The target is a DUF5063 domain-containing protein from Bacteroidota.

Target sequence: MNELIEIIDVICEFGLYEDLTIDNKEETLEQSLVRLYSYTFELHPKSSESDESNYLDFDKNLFPNVVENVSLNLADFGYYHTVLNANEVSQNVENGIGDAVDDLSDIIYDLLEVKWRIEKNSLADGLWYFQFIFQAHTKEHLINLLNYLLFKK

Starting minibinder sequence: MSLRERLIEELRKKYPDLPEESLAELKAILVKLVARFEIKYEVSLEENPNGKLLVVFRNKRDGETSRISLNAFLRAVYQYWARIRRRR

The predicted pose of the binder on its target:
């Protein structure tokens, strides 16, 4: 448990502070992304069976500067080519443009909500949400960002 | 009735006042998210003894199972949709 929060905190700092002053930012980020993904194989998610009418909803406006802070902390992050629907090999390849700043920002917002739910609602709500959002949204951005980092000079 | 059809029906019941365009977008998001979950999980609905519906995720690899109320699941889907639509 403390391991997950530690990983989340390291990643989220890239979006929470405009002047992150650590050395080797990209290596630290890459390592933390790998640790996050690895943790998902160790997670034993809890059930959250109640309709929690007293639970508060996450509001991303609590953290309005994530994209800007990511851009400032990782000023050389840019765009990359991607193939849409890559598992559907066909004659009509559809190409897209990925954005590493948006990838990291999306990851950070997902993780901020996980942490917020743990702190404000319950551990069970936060862990269930992590299971939900990682599979639904976070994992794709994480994999795209790791691939980007592989080829970035 | 399929899982997706049942979830769409319950989504309509939960958000009956959404404009048709917004409801269509929300339904598309729900279907996409369920499809992503089905890569790793068997997804189903259960009714508990109190009559509350639960969404059940059974991990295909090891059979470990988690449950969330349908209301909380649909709220999470709605909030995800609301978050991404603001970026357009």
């Amino acid at each position: 448990m403390n391991e997950l929060i530690e990983i989340i905190d390291v990643i989220c700092e890239f979006g929470l502070y405009e002047d992150l002053t650590i050395d080797n930012k990209e290596e630290t980020l890459e390592q933390s992304l790998v640790r996050l993904y690895s943790y998902t194989f160790e997670l034993h998610p809890k059930s959250s069976e109640s309709d929690e009418s007293n639970y508060l909803d996450f509001d991303k406006n609590l953290f309005p500067n994530v994209v800007e802070n990511v851009s400032l902390n990782l000023a050389d992050f840019g765009y990359y080519h991607t193939v849409l629907n890559a598992n559907e090999v066909s004659q009509n390849v559809e190409n897209g443009i990925g954005d590493a700043v948006d990838d990291l920002s999306d990851i950070i917002y997902d993780l901020l909500e996980v942490k917020w739910r743990i702190e404000k609602n319950s551990l069970a709500d936060g862990l269930w949400y992590f299971q939900f959002i990682f599979q639904a949204h976070t994992k794709e951005h994480l994999i795209n960002l790791l691939n980007y980092l592989l080829f970035k000079k | 009735m399929s899982l997706r059809e049942r979830l769409i029906e319950e989504l309509r019941k939960k958000y009956p006042d959404l404009p048709e365009e917004s409801l269509a977008e929300l339904k598309a998001i729900l279907v996409k998210l369920v499809a992503r979950f089905e890569i790793k999980y068997e997804v189903s609905l259960e009714e508990n003894p109190n009559g509350k519906l639960l969404v059940v995720f059974r991990n295909k690899r090891d059979g470990e199972t988690s449950r969330i109320s349908l209301n909380a699941f649909l709220r999470a889907v709605y909030q995800y949709w609301a978050r991404i639509r603001r970026r357009r």

All structures and binding outcomes described here are computed predictions, and none has been measured.

The first round assesses R36Y+I68D+R75E, and the variant is predicted to bind far less strongly than the starting design. In that design, binder R36 on helix 2 forms a salt bridge with target E140, loop residue I68 rests against target S48 and W128, and R75 on helix 3 pairs with target D57. The variant cannot be placed reliably, so its contacts are unknown. Removing both arginines and bringing acids near an aromatic ring and an aspartate are all plausible costs.

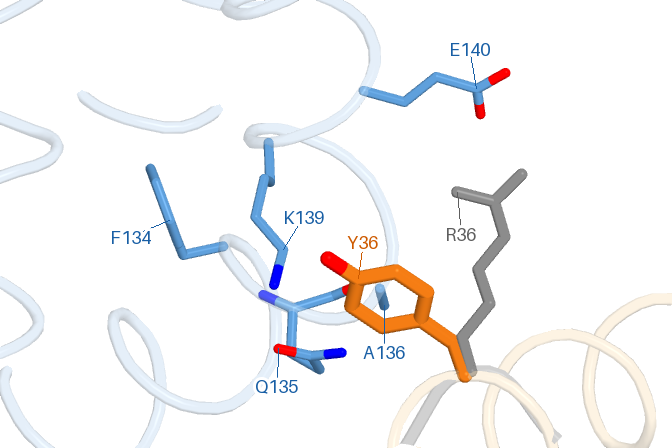
R36Y, with the variant laid onto the earlier pose, near target Q135, A136 and E140; close-ups show the old side chain in gray, the new in orange and target residues in blue. The close-ups each come from a single predicted structure, whose polar contacts are dashed; the text counts only contacts that most of the models share.

Given A72H, the model expects essentially unaltered binding. A72, on binder helix 3, has no stable contact, whereas histidine reaches target Y55 and hydrogen-bonds to target D125. Binder S66, however, loses its hydrogen bond to target Q131, and some helix 2 packing is rearranged. Gains and losses may cancel, and the starting design remains the current lead.

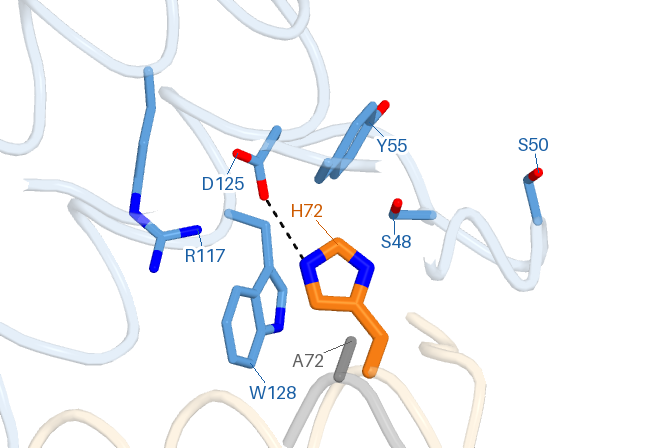
A72H with target Y55, D125 and W128.

The calculations indicate that F37H+R83Y+R87W disfavors complex formation. In the current lead, F37 on helix 2 covers target F132, Q135 and A136, while on helix 3 R83 pairs with target D110 and R87 with target D102 and D106. No dependable pose emerges for the variant. Histidine is probably a poorer match for the largely nonpolar patch, and neutral aromatic rings cannot replace salt bridges.

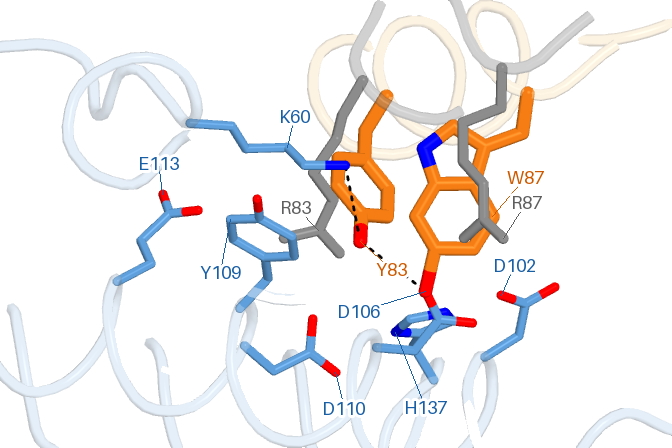
R83Y+R87W near target D102, D106 and D110.

The E64K+R75E variant is predicted to be a much weaker binder than the current lead. It replaces E64, on binder strand 3, which hydrogen-bonds to target H44, and again reverses the charge facing target D57. Its position on the target is uncertain. The recurrence of R75E in a large decline suggests repulsion from D57, although neither round isolates that mutation.

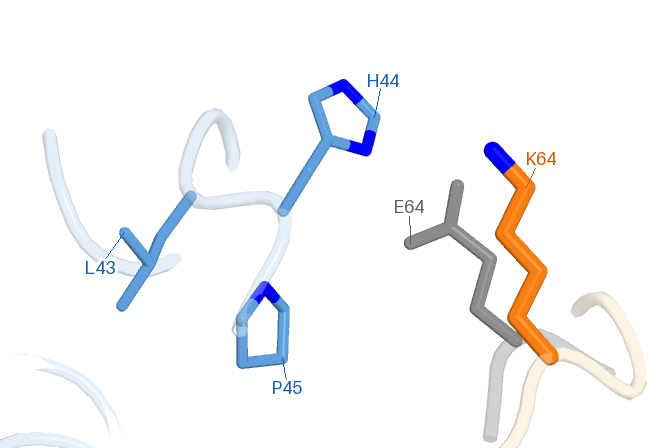
E64K, with the variant laid onto the earlier pose, near target L43, H44 and P45.

A single mutation, I68P, is made in the loop preceding helix 3, and the predicted outcome is a large improvement. Proline keeps the packing on target W128 but gives up target S48, as does the backbone of binder R67. Elsewhere, binder K40 and R61 gain hydrogen bonds to the backbone of target T40 and F41, respectively. The local contacts do not explain so large a gain; proline may restrain the loop in a shape that seats the binder better. This variant becomes the current lead.

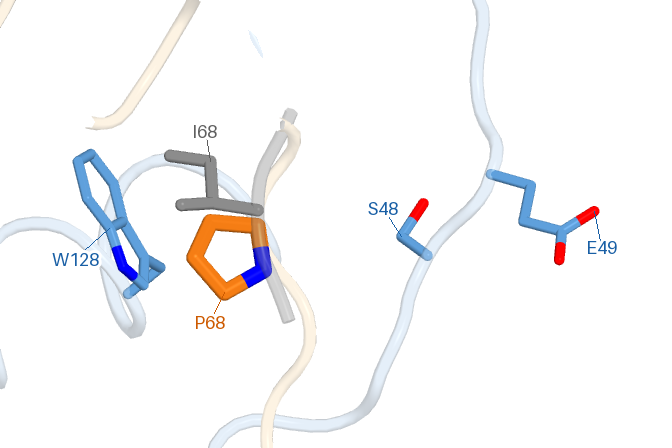
I68P with target S48, E49 and W128.

When R36F+K52L+R75L is assessed, the variant is predicted to bind far less strongly than the current lead. Binder R36, K52 (on strand 2) and R75 form salt bridges with target E140, E52 and D57, respectively. Their hydrophobic replacements yield no reliable pose. These target acids would be left without their partners, so lost charge pairing is a likely cause even without any charge reversal.

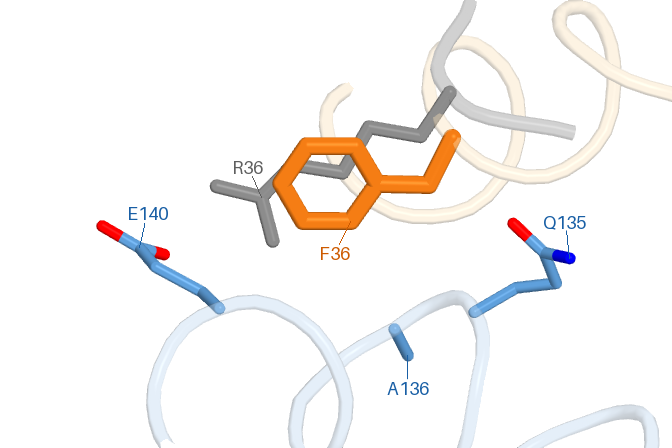
R36F near target Q135, A136 and E140.

With F37L+E64M, the model expects improved binding. Binder L37 packs against target F132 and Q135 as the phenylalanine did, and M64 extends the contact on target H44 to P45. Binder K40 and Y41 also settle against target Q135, and binder F57 against target W128. A smaller hydrophobic residue at 37 may let its neighbors approach, while methionine may suit the proline ring, but their contributions cannot be separated. Both mutations pass into the current lead.

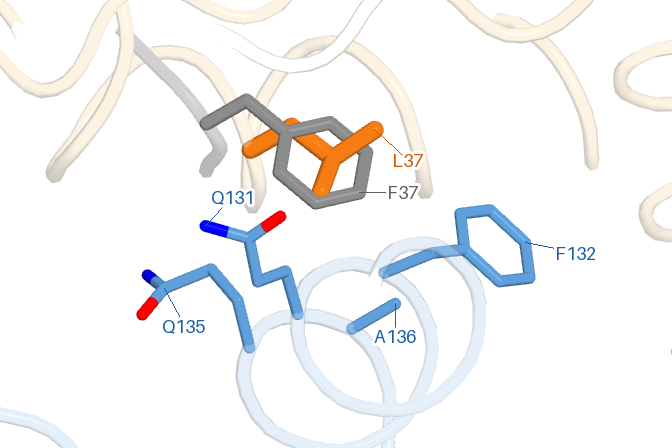
F37L with target Q131, F132, Q135 and A136.

According to the calculations, R36T+Q79K+R83I strongly disfavors complex formation. Binder T36 keeps the backbone hydrogen bond to target Q135 but loses target A136 and E140. I83 makes no lasting contact, where arginine engaged target K60, D110 and H137. On the same helix, Q79 only grazed target D57; K79 pairs with target E113 but lies near the like-charged target R117. That mixed gain apparently cannot offset the loss of the arginines.

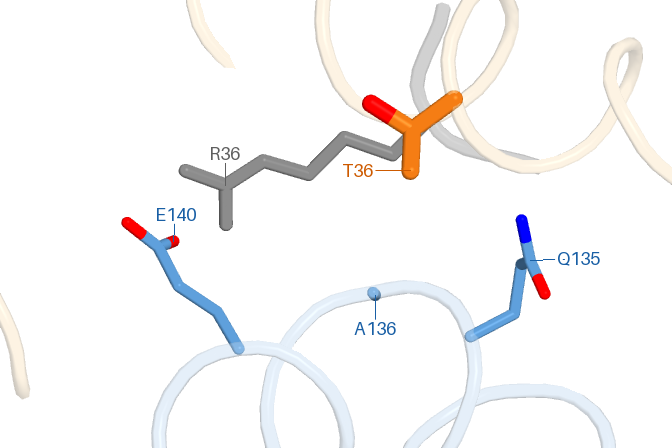
R36T with target Q135, A136 and E140.

The Y80L+I84E+R87K variant, altered along helix 3, is predicted to be a stronger binder than the current lead. Binder L80 packs on target I133 as well as H137, which the tyrosine already touched. I84 and R87 have no stable contacts in the current lead, whereas K87 forms salt bridges with target D102 and D106, and E84 hydrogen-bonds to target H137 in place of binder R83. E84 also sits close to target D106, a repulsion that the nearby lysine may soften. All three mutations are carried forward, without individual credit.

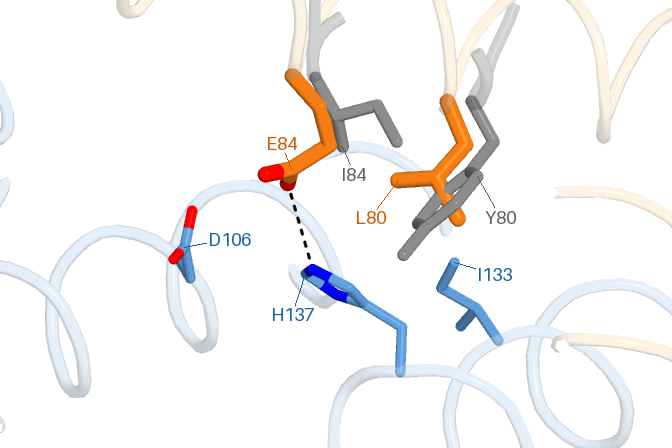
Y80L+I84E with target D106, I133 and H137.

The binder next receives R83M+E84I, and the predicted outcome is a steep decline. R83 lies against target K60 and pairs with target D106 and D110, but methionine merely packs on target H137. Isoleucine at 84 removes both the repulsion from D106 and the hydrogen bond to H137. Since the earlier lead accommodated I84, the loss of R83 is the likelier cause, though this is an inference.

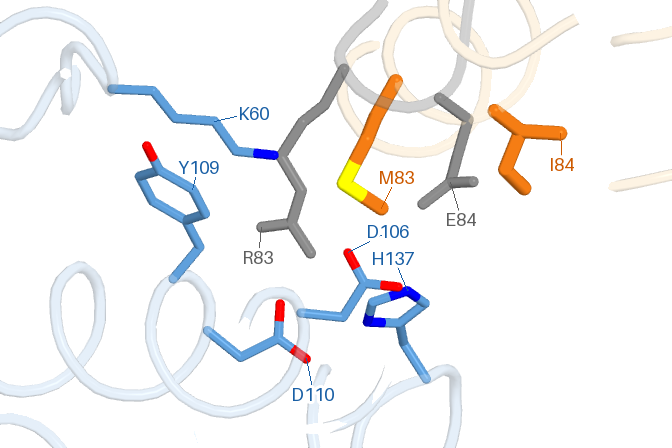
R83M+E84I with target K60, D106, D110 and H137.

Assessed alone, L80S is predicted to bind less strongly than the current lead. Leucine packs against target I133 and H137, while the short, polar serine only brushes target F132. The hydrogen bond from binder E84 to target H137 also disappears. Position 80 therefore seems to need enough nonpolar bulk to span this gap, which may also steady its neighbors.

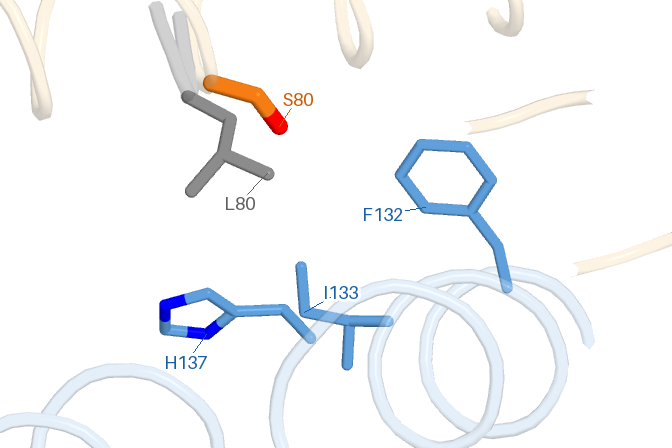
L80S with target F132, I133 and H137.

For R36K+V77T, the model expects little change in binding. Binder K36 retains the salt bridge to target E140, the packing on A136 and the backbone hydrogen bond to Q135, losing only the bond to the backbone of A136. On helix 3, T77 makes fainter contact with target F132 than valine does. This tolerance suggests that positive charge matters more at 36 than arginine itself. The current lead is kept.

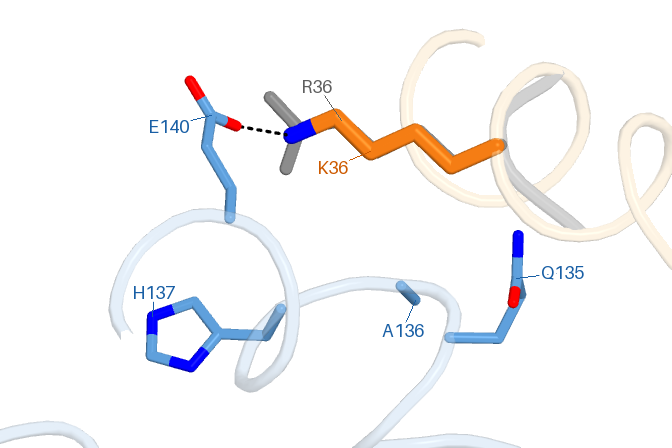
R36K with target Q135, A136, H137 and E140.

The calculations find Y41F, on binder strand 1, roughly neutral toward complex formation. Phenylalanine preserves the packing on target Q135 and adds target Q131. The ring thus appears to supply the contact, with little help from the hydroxyl group. The mutation is not adopted.

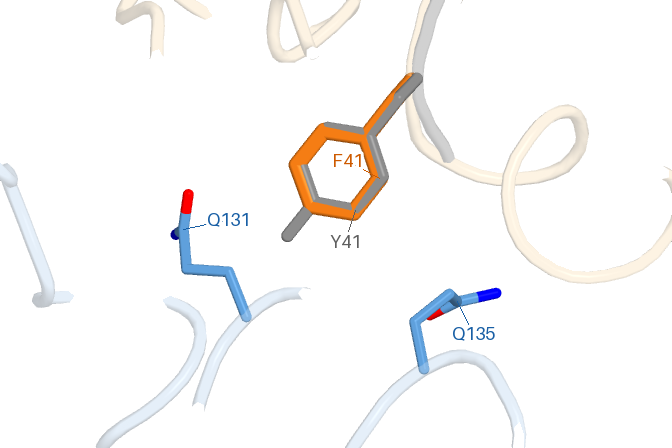
Y41F with target Q131 and Q135.

The S66T variant is predicted to bind no differently from the current lead. Both side chains hydrogen-bond from strand 3 to target Q131, and the extra methyl group seems neither to help nor to obstruct. Serine is retained.

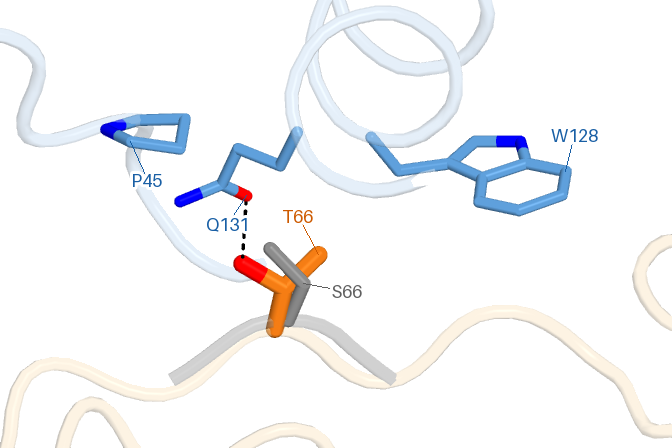
S66T with target P45, W128 and Q131.

The mutations R36K+I39Q+A72H are introduced together, and predicted binding declines. Binder K36 still pairs with target E140, and Q39 on helix 2 skims target Q135 just as isoleucine does. H72 packs on target E52, Y55 and W128 and hydrogen-bonds to D125, far exceeding the reach of alanine. Yet binder L33 and F57 lose target F132, and binder A76 loses target Y129. The histidine may lever the binder off this aromatic patch, but it was tolerated in the starting design, and I39Q is untested alone, so the cause remains open.

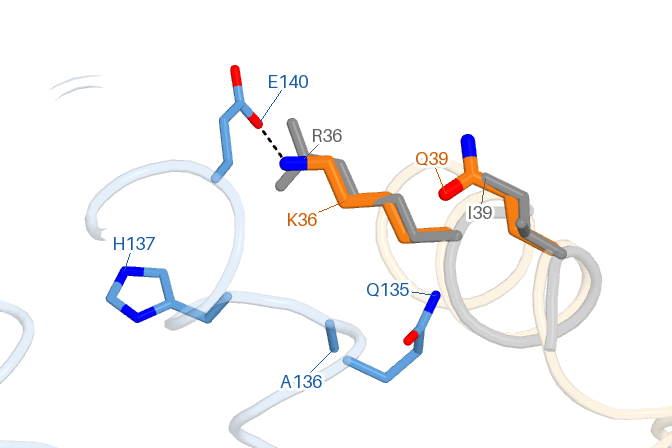
R36K+I39Q with target Q135, A136, H137 and E140.

On assessment, M64D+V77T is predicted to bind about as strongly as the current lead. Binder D64 hydrogen-bonds to target H44 and packs on H44 and P45, where methionine now packs on H44 only. T77 again loosens the contact with target F132. Position 64 apparently accepts either a polar or a nonpolar partner for the histidine, and the current lead stands.

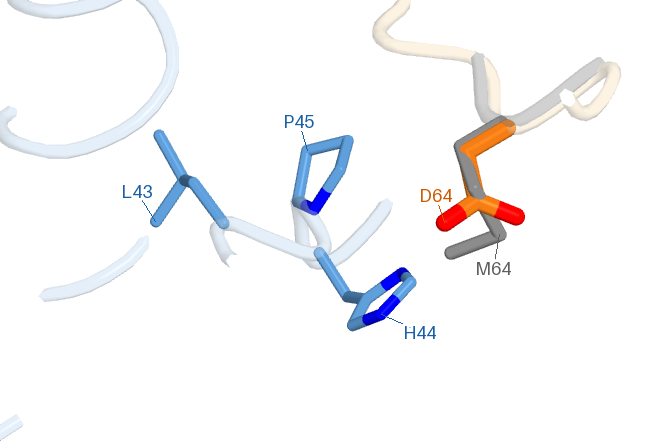
M64D with target L43, H44 and P45.

Given P68D+A76L+R86D, the model expects greatly diminished binding. Binder D68 still touches target W128, but puts a charge beside the ring and removes the restraint of proline. On helix 3, A76 fits against target Y129 and F132, whereas the larger leucine shifts to F132 and I133. D86 gains a salt bridge with target K60 where arginine had no stable contact. Meanwhile, binder L33, M64 and S66 lose target F132, H44 and Q131, respectively. A looser loop or crowding at 76 could explain this displacement.

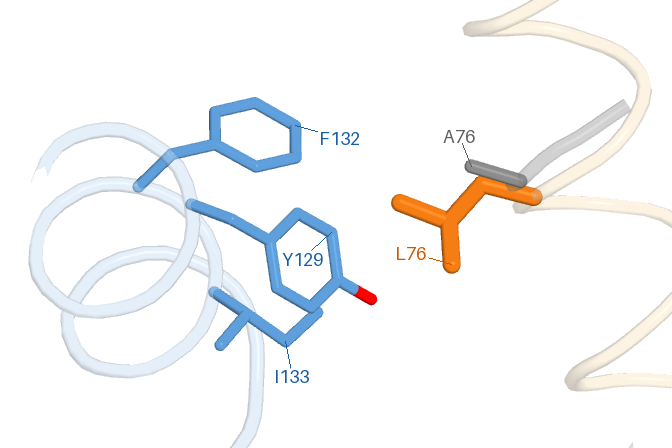
A76L, with the old binder laid onto the new pose, beside target Y129, F132 and I133.

The calculations indicate that R36H+S66N+F73T disfavors complex formation. Binder H36 keeps the hydrogen bonds to target Q135 and A136 but not the salt bridge to E140, although binder K32 takes up that pairing. N66 preserves the bond to target Q131. On helix 3, F73 packs on target F132, which threonine scarcely reaches, and binder L33, V77 and F57 also lose aromatic contacts. Erosion of this hydrophobic cluster is a plausible cause, alongside the change at 36.

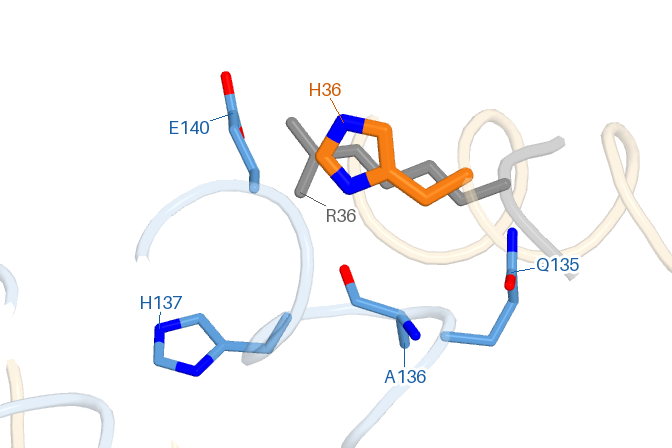
R36H with target Q135, A136, H137 and E140.

The best design overall carries F37L+E64M+I68P+Y80L+I84E+R87K. It has a confidently modelled interface and is predicted to bind far better than the starting design.

Final sequence: MSLRERLIEELRKKYPDLPEESLAELKAILVKLVARLEIKYEVSLEENPNGKLLVVFRNKRDGMTSRPSLNAFLRAVYQLWARERRKR

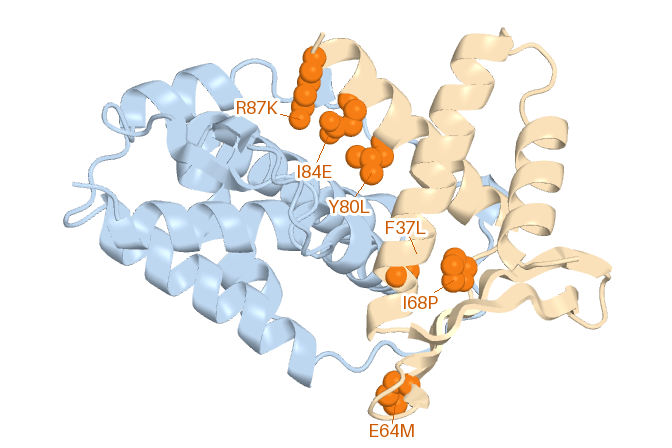
The final complex, with the target in pale blue, the binder in pale orange and side chains that differ from the start as orange spheres.

The predictions favor a binder that covers the target's W128, Y129, F132, I133 and A136 with closely fitted nonpolar side chains: binder L33, L37, F57, P68, F73, A76, V77 and L80. The clearest evidence from single mutations supports proline at 68 and leucine over serine at 80. Around this core, they favor positive charges facing the target's acids: arginine or lysine at binder position 36 for E140, K52 for E52, R75 for D57, R83 for D106 and D110, and K87 for D102 and D106. The margins are more permissive, accepting tyrosine or phenylalanine at 41, methionine or aspartate at 64, and serine or threonine at 66.

The predictions argue against shrinking 80 to a small polar residue and, on evidence from combined mutations only, against removing the positive charge at 36, 75 or 83, placing aspartate at 68, shrinking 73 or enlarging 76. New peripheral contacts bring no predicted benefit in variants that disturb the packing around target F132 or give up the established salt bridges.